Interviewer: What chemical problem does this site on the bacterial UPF0102 protein ENN18_05440 pose?

Designer: A binder must satisfy greasy side chains, charged groups and exposed backbone lying close together on strands, loops and helices. Ours is a nanobody, numbered sequentially along its chain. All structures and binding effects here are inferred by computation, not observed.

Interviewer: The target is: MDKILAGKKGEDLAIKFLKKAGYIILARNYRDSMGEVDIIAEEDGALVFIEVKSRGSLRYGDPKEAITAHKKRQLSRTALAFINKNGLFSQRARFDVVTIQFVGGQPQFELIKNAFDVSY

The starting nanobody is: QVQLQESGGGLVQPGGSLRLSCAASGSTFNLSIMGWYRQDPGKGRELVALIFRGGLANYAGSVKGRFTISRDNAKNTVYLEMSSLKPEDTAVYYCNAGVYSDDYDPRTFWGQGTQVTVSS

Folding the sequences together gives this model.
Amino acid sequence: MDKILAGKKGEDLAIKFLKKAGYIILARNYRDSMGEVDIIAEEDGALVFIEVKSRGSLRYGDPKEAITAHKKRQLSRTALAFINKNGLFSQRARFDVVTIQFVGGQPQFELIKNAFDVSY
Amino acid sequence: QVQLQESGGGLVQPGGSLRLSCAASGSTFNLSIMGWYRQDPGKGRELVALIFRGGLANYAGSVKGRFTISRDNAKNTVYLEMSSLKPEDTAVYYCNAGVYSDDYDPRTFWGQGTQVTVSS
């Protein structure tokens, strides 16, 4: 309960942060047979697939290195399925990461645009 | 729980223009995607254009440069401005709308269609 509620609260705060940064939210907790994506949005003329992470899960390096090759492939397959389902083949797309850390009860966000390239 | 009503179809000469409209009613406040498909008798529906809530749009190659999709989120209405119409554009045009919520099975809705006929 508390872990699930804390995770949902973190995602809600990330969405609020993203909206202030000019993102228009299209979906949250998107899932299909290929996998799941935390947030799908539009920003700067691009379709953006977004993973939300706590900073504790990133302690071994920069955010790009904290996303495993397996996770990149899963996110890539899910994004391609979404693009194919909606006919968005000529649309610019990218993957972003939002990290969250609570410092003194206050959320601190880092937004990493183009966190990784599509992986097959 | 979402109903789509198309209008604006009709008979037009080659090179002419039409404006299609589709108004959504019911539980409409989370329409992430709206768009247009078209269908010839005996064939499947093909994508014409899609537009996301934030204005990001995608077009079939056969209509790019001639058709323009737009939406008015306050009215939950999508428009298709069709210009330089060709006999090949003759079809029943269907409005489509989709909701991507917290569930992985997004719900989609279809209008009943409006006929566009382009003939000399």

Take p.Gly55Tyr + p.Asn58Val in the binder's CDR2. Gly55's backbone hydrogen-bonds to target Glu42, while Asn58 bonds to Gly87's backbone and rests against Leu88. Should affinity increase?

Designer: No, a large decrease is expected, with no reliable pose. Tyrosine may crowd the turn and valine cannot make that side-chain bond, but their effects are inseparable here.

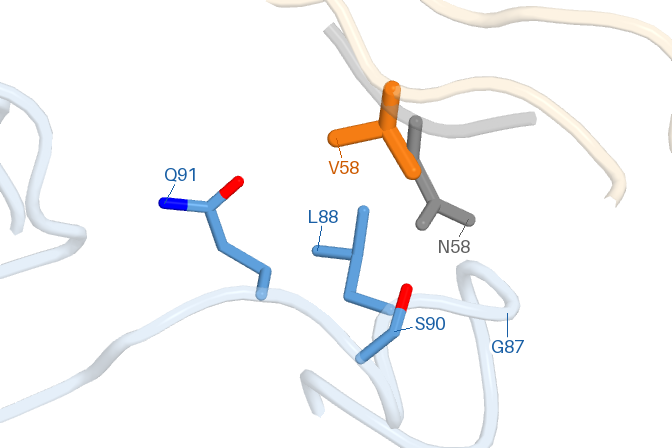
Binder p.Asn58Val near target Gly87, Leu88 and Gln91, with the old side chain gray, the new orange and the target blue. In every panel, a dashed line is a polar contact in that particular model; the text follows the consensus of the predictions, so the two can differ.

Interviewer: Binder Leu56 bonds through its backbone to target Glu42 and packs against Glu42, Gly45, Leu47 and Gln91. Is p.Leu56Ser tighter or looser?

Designer: Much looser, by prediction, without a credible placement. This design seems to depend on leucine's nonpolar bulk.

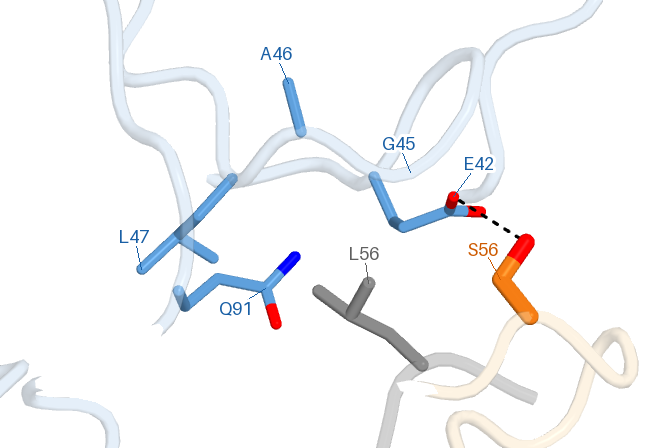
Binder p.Leu56Ser near target Glu42, Gly45 and Leu47.

Interviewer: In CDR3, Asp102 lies against target Arg28 and forms a salt bridge. With only p.Asp102Asn, would binding stay the same?

Designer: Yes, roughly, in the model. Asparagine just grazes Arg28, Asn29 and Arg31, while target Gln91 trades Leu56's packing for a bond to Ala57's backbone. The salt bridge appears dispensable.

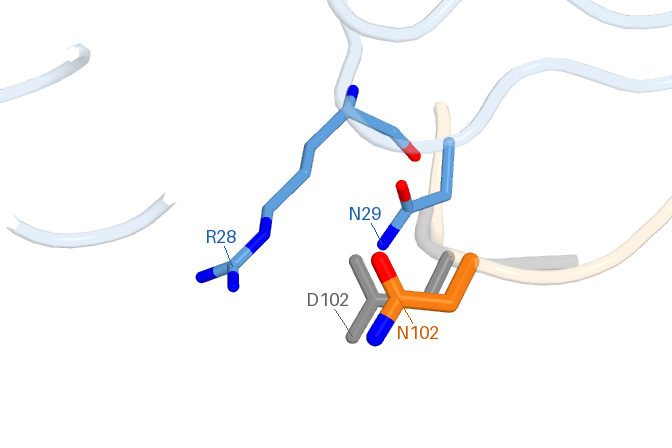
Binder p.Asp102Asn beside target Arg28 and Asn29.

Interviewer: Neighboring Asp103 has no lasting target contact. Does p.Asp103Gly retain, exceed or fall short of the starting binding?

Designer: It is predicted to exceed it, and becomes the reference. Glycine only brushes target Arg28 through Arg31, so contacts explain little; perhaps the loop bends more comfortably.

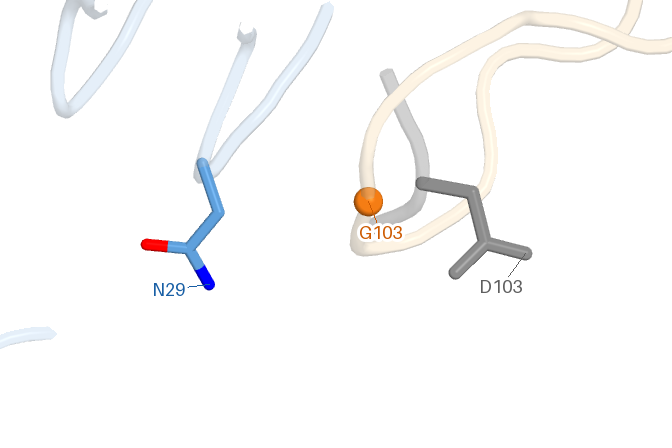
Binder p.Asp103Gly near target Asn29.

Interviewer: Leu56 keeps its backbone bond and now touches target Glu42, Gly45, Ala46 and Leu47. What's the outcome of p.Leu56Ser here?

Designer: A large computed reduction, again with no dependable pose. This background apparently needs leucine's packing too.

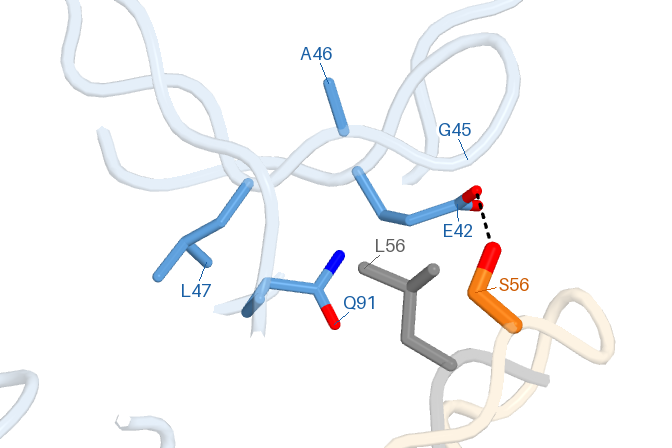
Binder p.Leu56Ser near target Glu42, Ala46 and Leu47.

Interviewer: Phe52 in CDR2 sits against target Leu26, Glu42, Phe82 and Leu88. Does p.Phe52Leu strengthen binding?

Designer: Yes, stronger binding is predicted, making this the reference. Leucine keeps all but Phe82, and Asp102's salt bridge to Arg28 goes. A smaller hydrophobic side chain may fit this mostly greasy patch more easily.

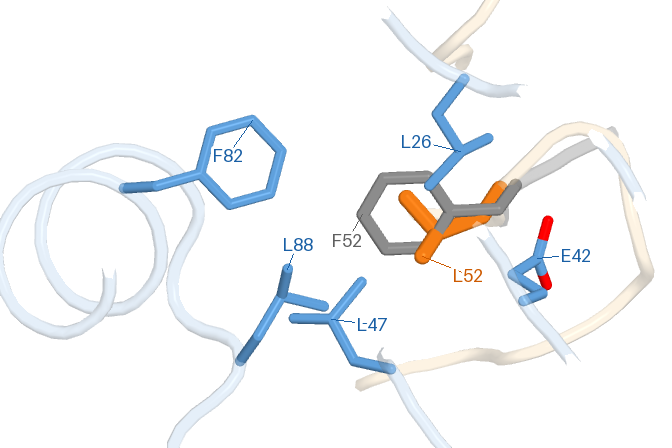
Binder p.Phe52Leu among target Leu26, Glu42, Phe82 and Leu88.

Interviewer: Is p.Leu52His + p.Asp105Glu expected to raise affinity? Leu52 has those three partners; Asp105 in CDR3 has no steady one.

Designer: No, a steep drop is expected, and docking becomes uncertain. I suspect polar histidine between the target's leucines, though it isn't tested alone.

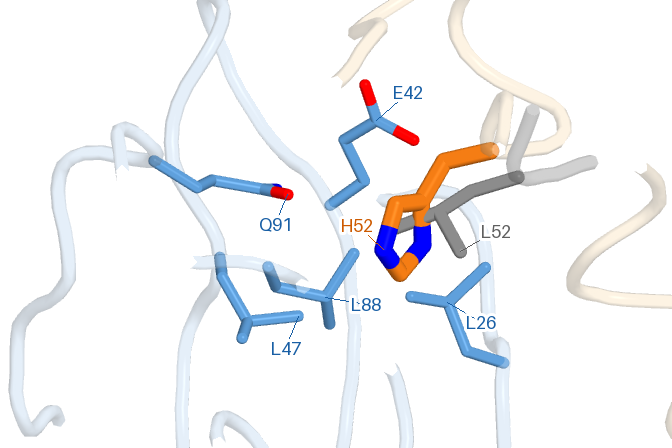
Binder p.Leu52His near target Leu26, Glu42 and Leu88.

Interviewer: In this reference, Leu56 has its backbone bond and meets target Glu42, Gly45, Ala46 and Gln91. Is p.Leu56Ser tighter or looser now?

Designer: Neither; predicted affinity about matches the reference, which stays. Serine keeps the backbone bond and adds its own to Glu42. Binder Asn58 gains a bond to Gln91 and Pro106 reaches Tyr30, while Leu52 leaves Leu26. Tolerance for serine seems to depend on the residue at 52.

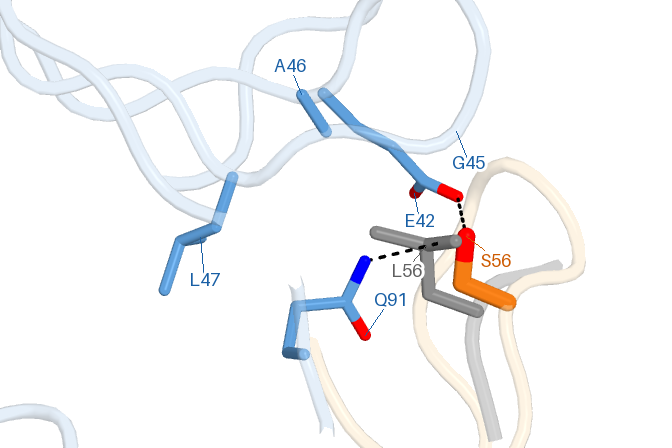
Binder p.Leu56Ser near target Glu42, Gly45 and Gln91.

Interviewer: Gly54's backbone also bonds to target Glu42. Would p.Gly54Trp alone leave binding unchanged?

Designer: No, modelled binding falls sharply, with no trustworthy pose. This CDR2 turn probably lacks room for tryptophan or needs glycine's flexibility.

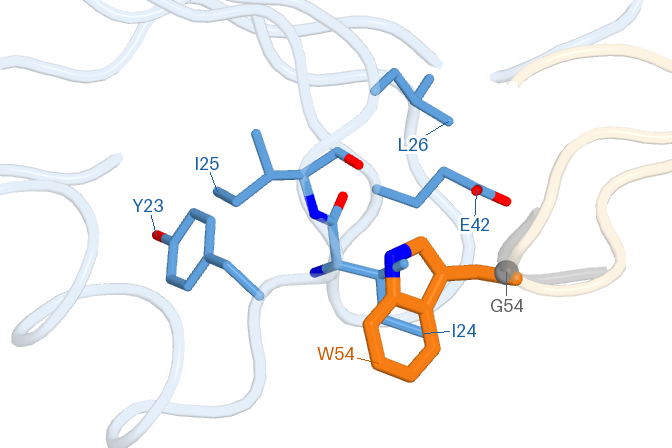
Binder p.Gly54Trp, overlaid on the reference pose, near target Ile24, Ile25 and Glu42.

Interviewer: How does p.Leu52Arg compare, replacing the leucine that touches target Leu26, Glu42 and Leu88?

Designer: It falls far short in prediction. The binder docks differently, with arginine against Ile24 and near like-charged Lys19. The original patch seems unsuited to a long cation, despite Glu42.

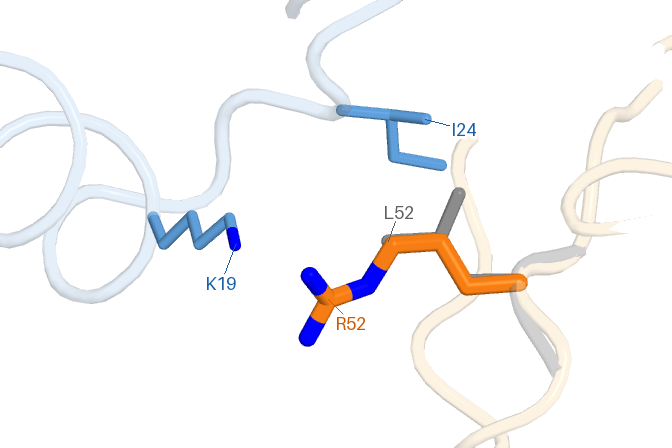
Binder p.Leu52Arg near target Lys19 and Ile24, with the reference binder overlaid on the variant's pose.

Interviewer: Tyr100 in CDR3 contacts target Ala27, Tyr30 and Phe82 and hydrogen-bonds to Asn86. What comes of p.Tyr100Gln?

Designer: No meaningful predicted shift. Glutamine keeps only Ala27, and binder Asn58 loses Leu88. The contacts don't explain this tolerance.

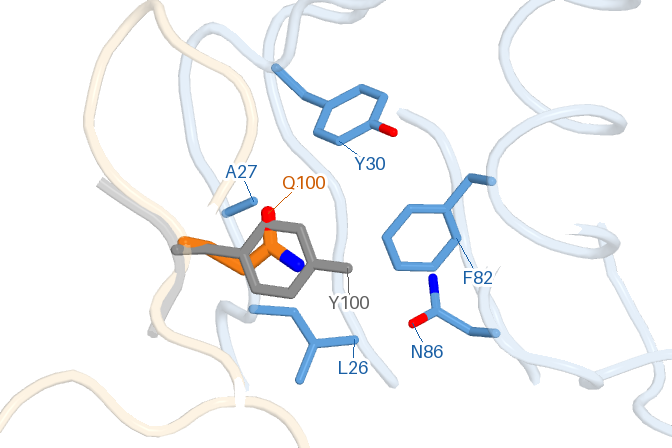
Binder p.Tyr100Gln near target Ala27, Tyr30, Phe82 and Asn86.

Interviewer: Does p.Leu52His + p.Arg53Met bind more strongly? Leu52 occupies its usual patch; Arg53 leans on target Ile24 and bonds to Ile25's backbone.

Designer: No, predicted binding weakens greatly, leaving no convincing pose. Histidine is again suspect, but methionine also gives up arginine's hydrogen-bond donors.

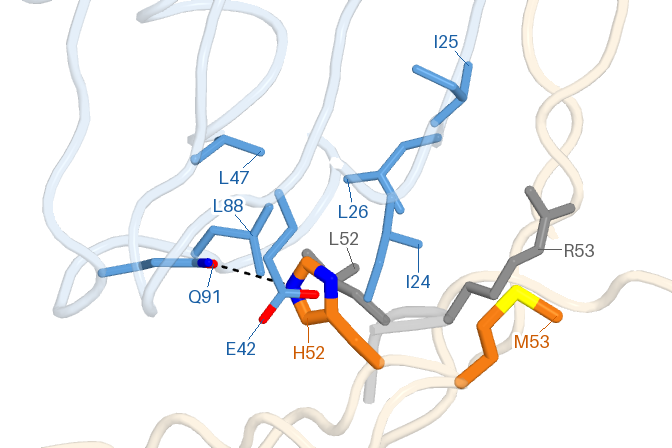
Binder p.Leu52His + p.Arg53Met near target Ile24, Ile25, Leu26 and Glu42.

Interviewer: Tyr104 in CDR3 now only skims target Asn29 and Arg31. Should p.Tyr104Ile increase affinity?

Designer: No, little change is expected. Isoleucine finds no steady partner, suggesting a peripheral position. Elsewhere, binder Arg53's backbone gains Glu42, Pro106 gains Tyr30, and Leu50 loses Asn86.

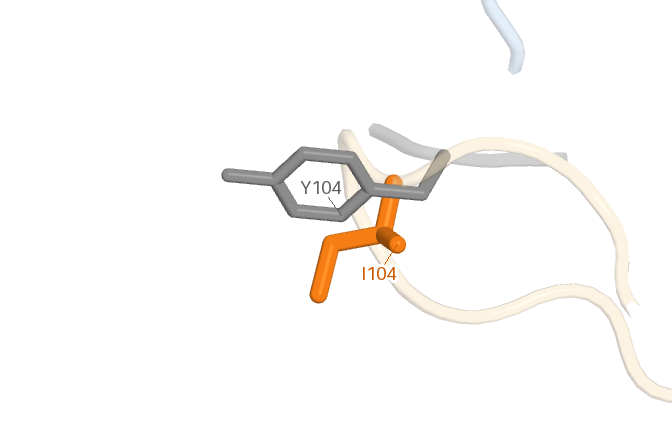
Binder p.Tyr104Ile, with no target residue close enough to draw.

Interviewer: Also in CDR3, Gly98 makes no stable contact and Ser101 grazes target Arg28. Is p.Gly98Ile + p.Ser101Ala tighter or looser?

Designer: Tighter, by prediction, so it becomes the reference. Ile98 brushes Asn86 and Ala101 still grazes Arg28. Binder Asp102 gains a salt bridge to Lys8, while Leu50 loses Asn86 and Asn58 loses Leu88. The pair may reshape the loop; neither earns the credit alone.

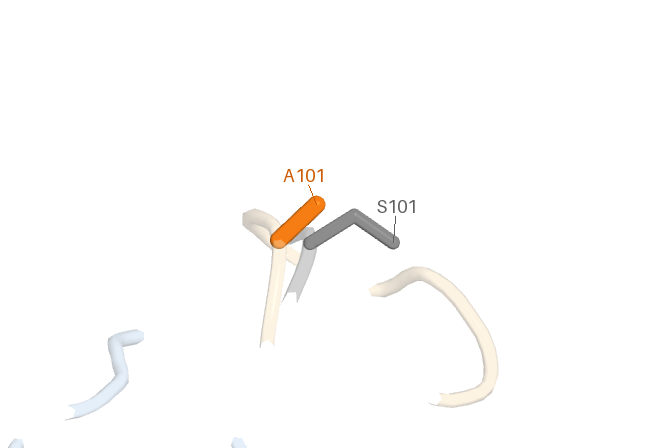
Binder p.Ser101Ala, with no target residue within drawing range.

Interviewer: Ala57's backbone bonds to target Gln91, and Leu52 still meets Leu26, Glu42 and Leu88. With p.Leu52Lys + p.Ala57Thr, would binding stay the same?

Designer: No, it is computed to decrease heavily, with no settled pose. Lysine may be as unwelcome as arginine, though threonine could contribute.

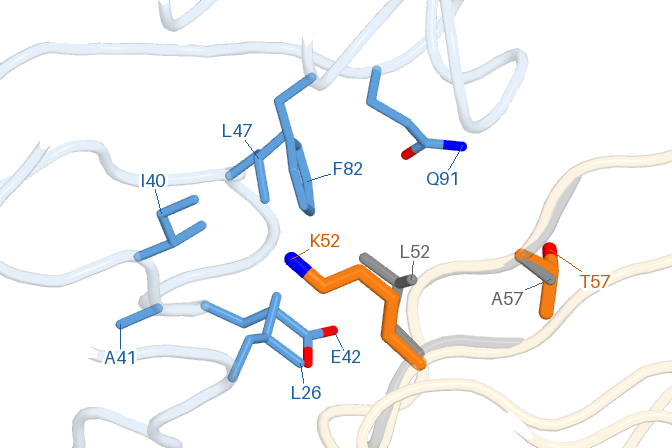
Binder p.Leu52Lys + p.Ala57Thr, overlaid on the reference pose, near target Leu26, Glu42 and Gln91.

Interviewer: Ser32 in CDR1 touches target Leu26 and bonds to its backbone. Where does p.Ser32Arg stand against the reference?

Designer: Far below it in predicted binding. Arginine holds no steady contact, and is probably too long to replace that short-range bond.

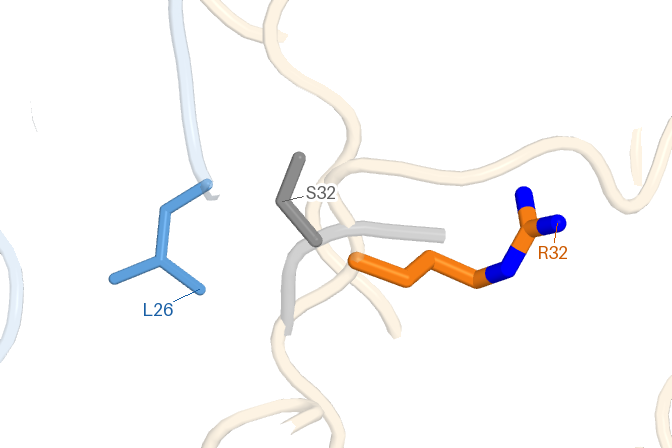
Binder p.Ser32Arg beside target Leu26.

Interviewer: Arg107 in CDR3 has no regular target partner. What's the outcome of p.Arg107Asp?

Designer: No real shift in the model. Aspartate has no partner either, which may explain the tolerated charge reversal. Binder Gly103 gains a backbone-to-backbone bond with Asn29, and Asp102 loses its bridge to Lys8.

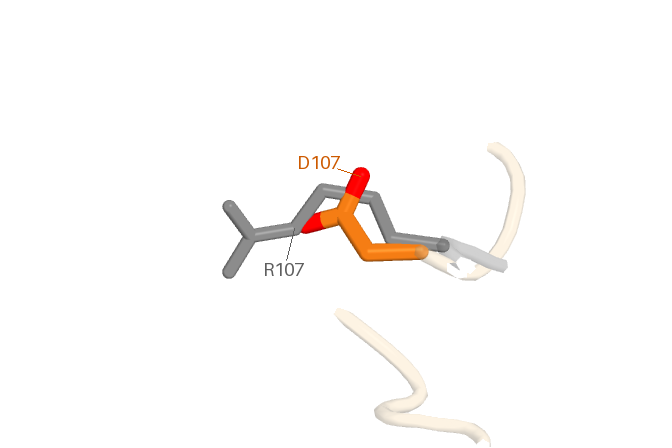
Binder p.Arg107Asp, with no target residue near enough to show.

Interviewer: Thr28 in the binder's CDR1 also lacks steady contact. Does p.Thr28Ile strengthen binding?

Designer: No, predicted binding about matches the reference. Isoleucine likewise stays clear, so its greasiness presumably goes unused.

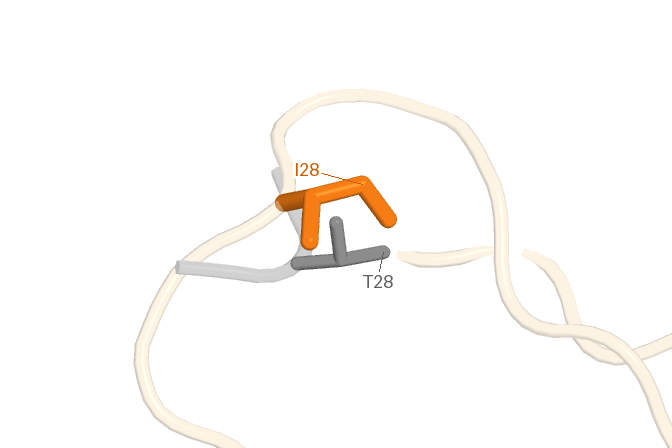
Binder p.Thr28Ile, with no target residue in drawing range.

Interviewer: Tyr104 now has no persistent contact. Is p.Tyr104Asp expected to increase affinity?

Designer: No, essentially no change is expected. Aspartate makes no lasting contact, though Gly103 again bonds to target Asn29's backbone. The position seems indifferent to these side chains.

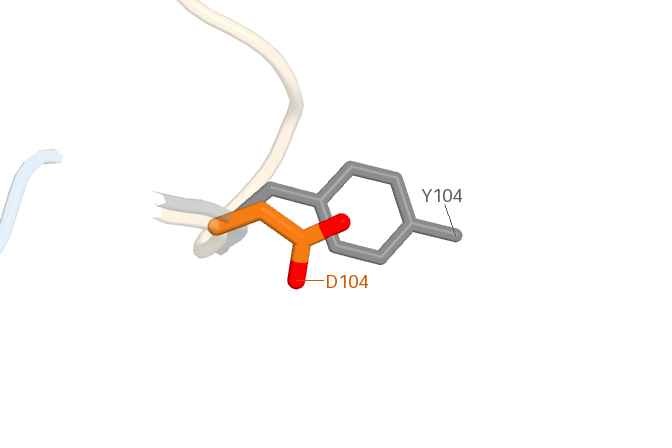
Binder p.Tyr104Asp, with no target residue close enough to show.

Interviewer: Which design comes out best?

Designer: The one carrying p.Phe52Leu + p.Gly98Ile + p.Ser101Ala + p.Asp103Gly, predicted to bind far better than the start, with a confidently modelled interface.

Its sequence is: QVQLQESGGGLVQPGGSLRLSCAASGSTFNLSIMGWYRQDPGKGRELVALILRGGLANYAGSVKGRFTISRDNAKNTVYLEMSSLKPEDTAVYYCNAIVYADGYDPRTFWGQGTQVTVSS

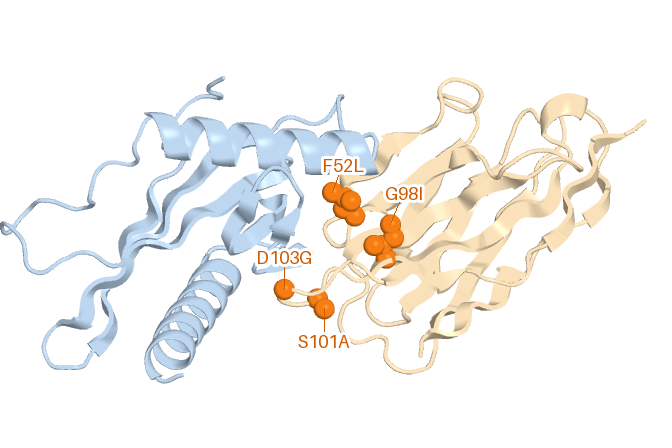
The final complex, with the target pale blue, the binder pale orange and the substituted side chains as orange spheres.

Interviewer: What does this target want from a binder?

Designer: The predictions favor a CDR2 anchor: a medium hydrophobic residue at 52 against target Leu26 and Leu88, and glycines at 54 and 55 whose backbones, with Leu56's, bond to Glu42. Leucine is the safer choice at 56, since serine is tolerated only alongside Leu52. Small Ser32 suits target Leu26's backbone, and Arg53, Ala57 and Asn58 are prudent to keep, though never varied alone.

In CDR3, the predictions favor Gly103 and the Ile98–Ala101 pair. Binder Tyr100 and Asp102 make contacts yet tolerate amide replacements, and positions 28, 104 and 107 look permissive. The things to avoid are positive charge and probably histidine at 52, and bulk at 32, 54 and possibly 55.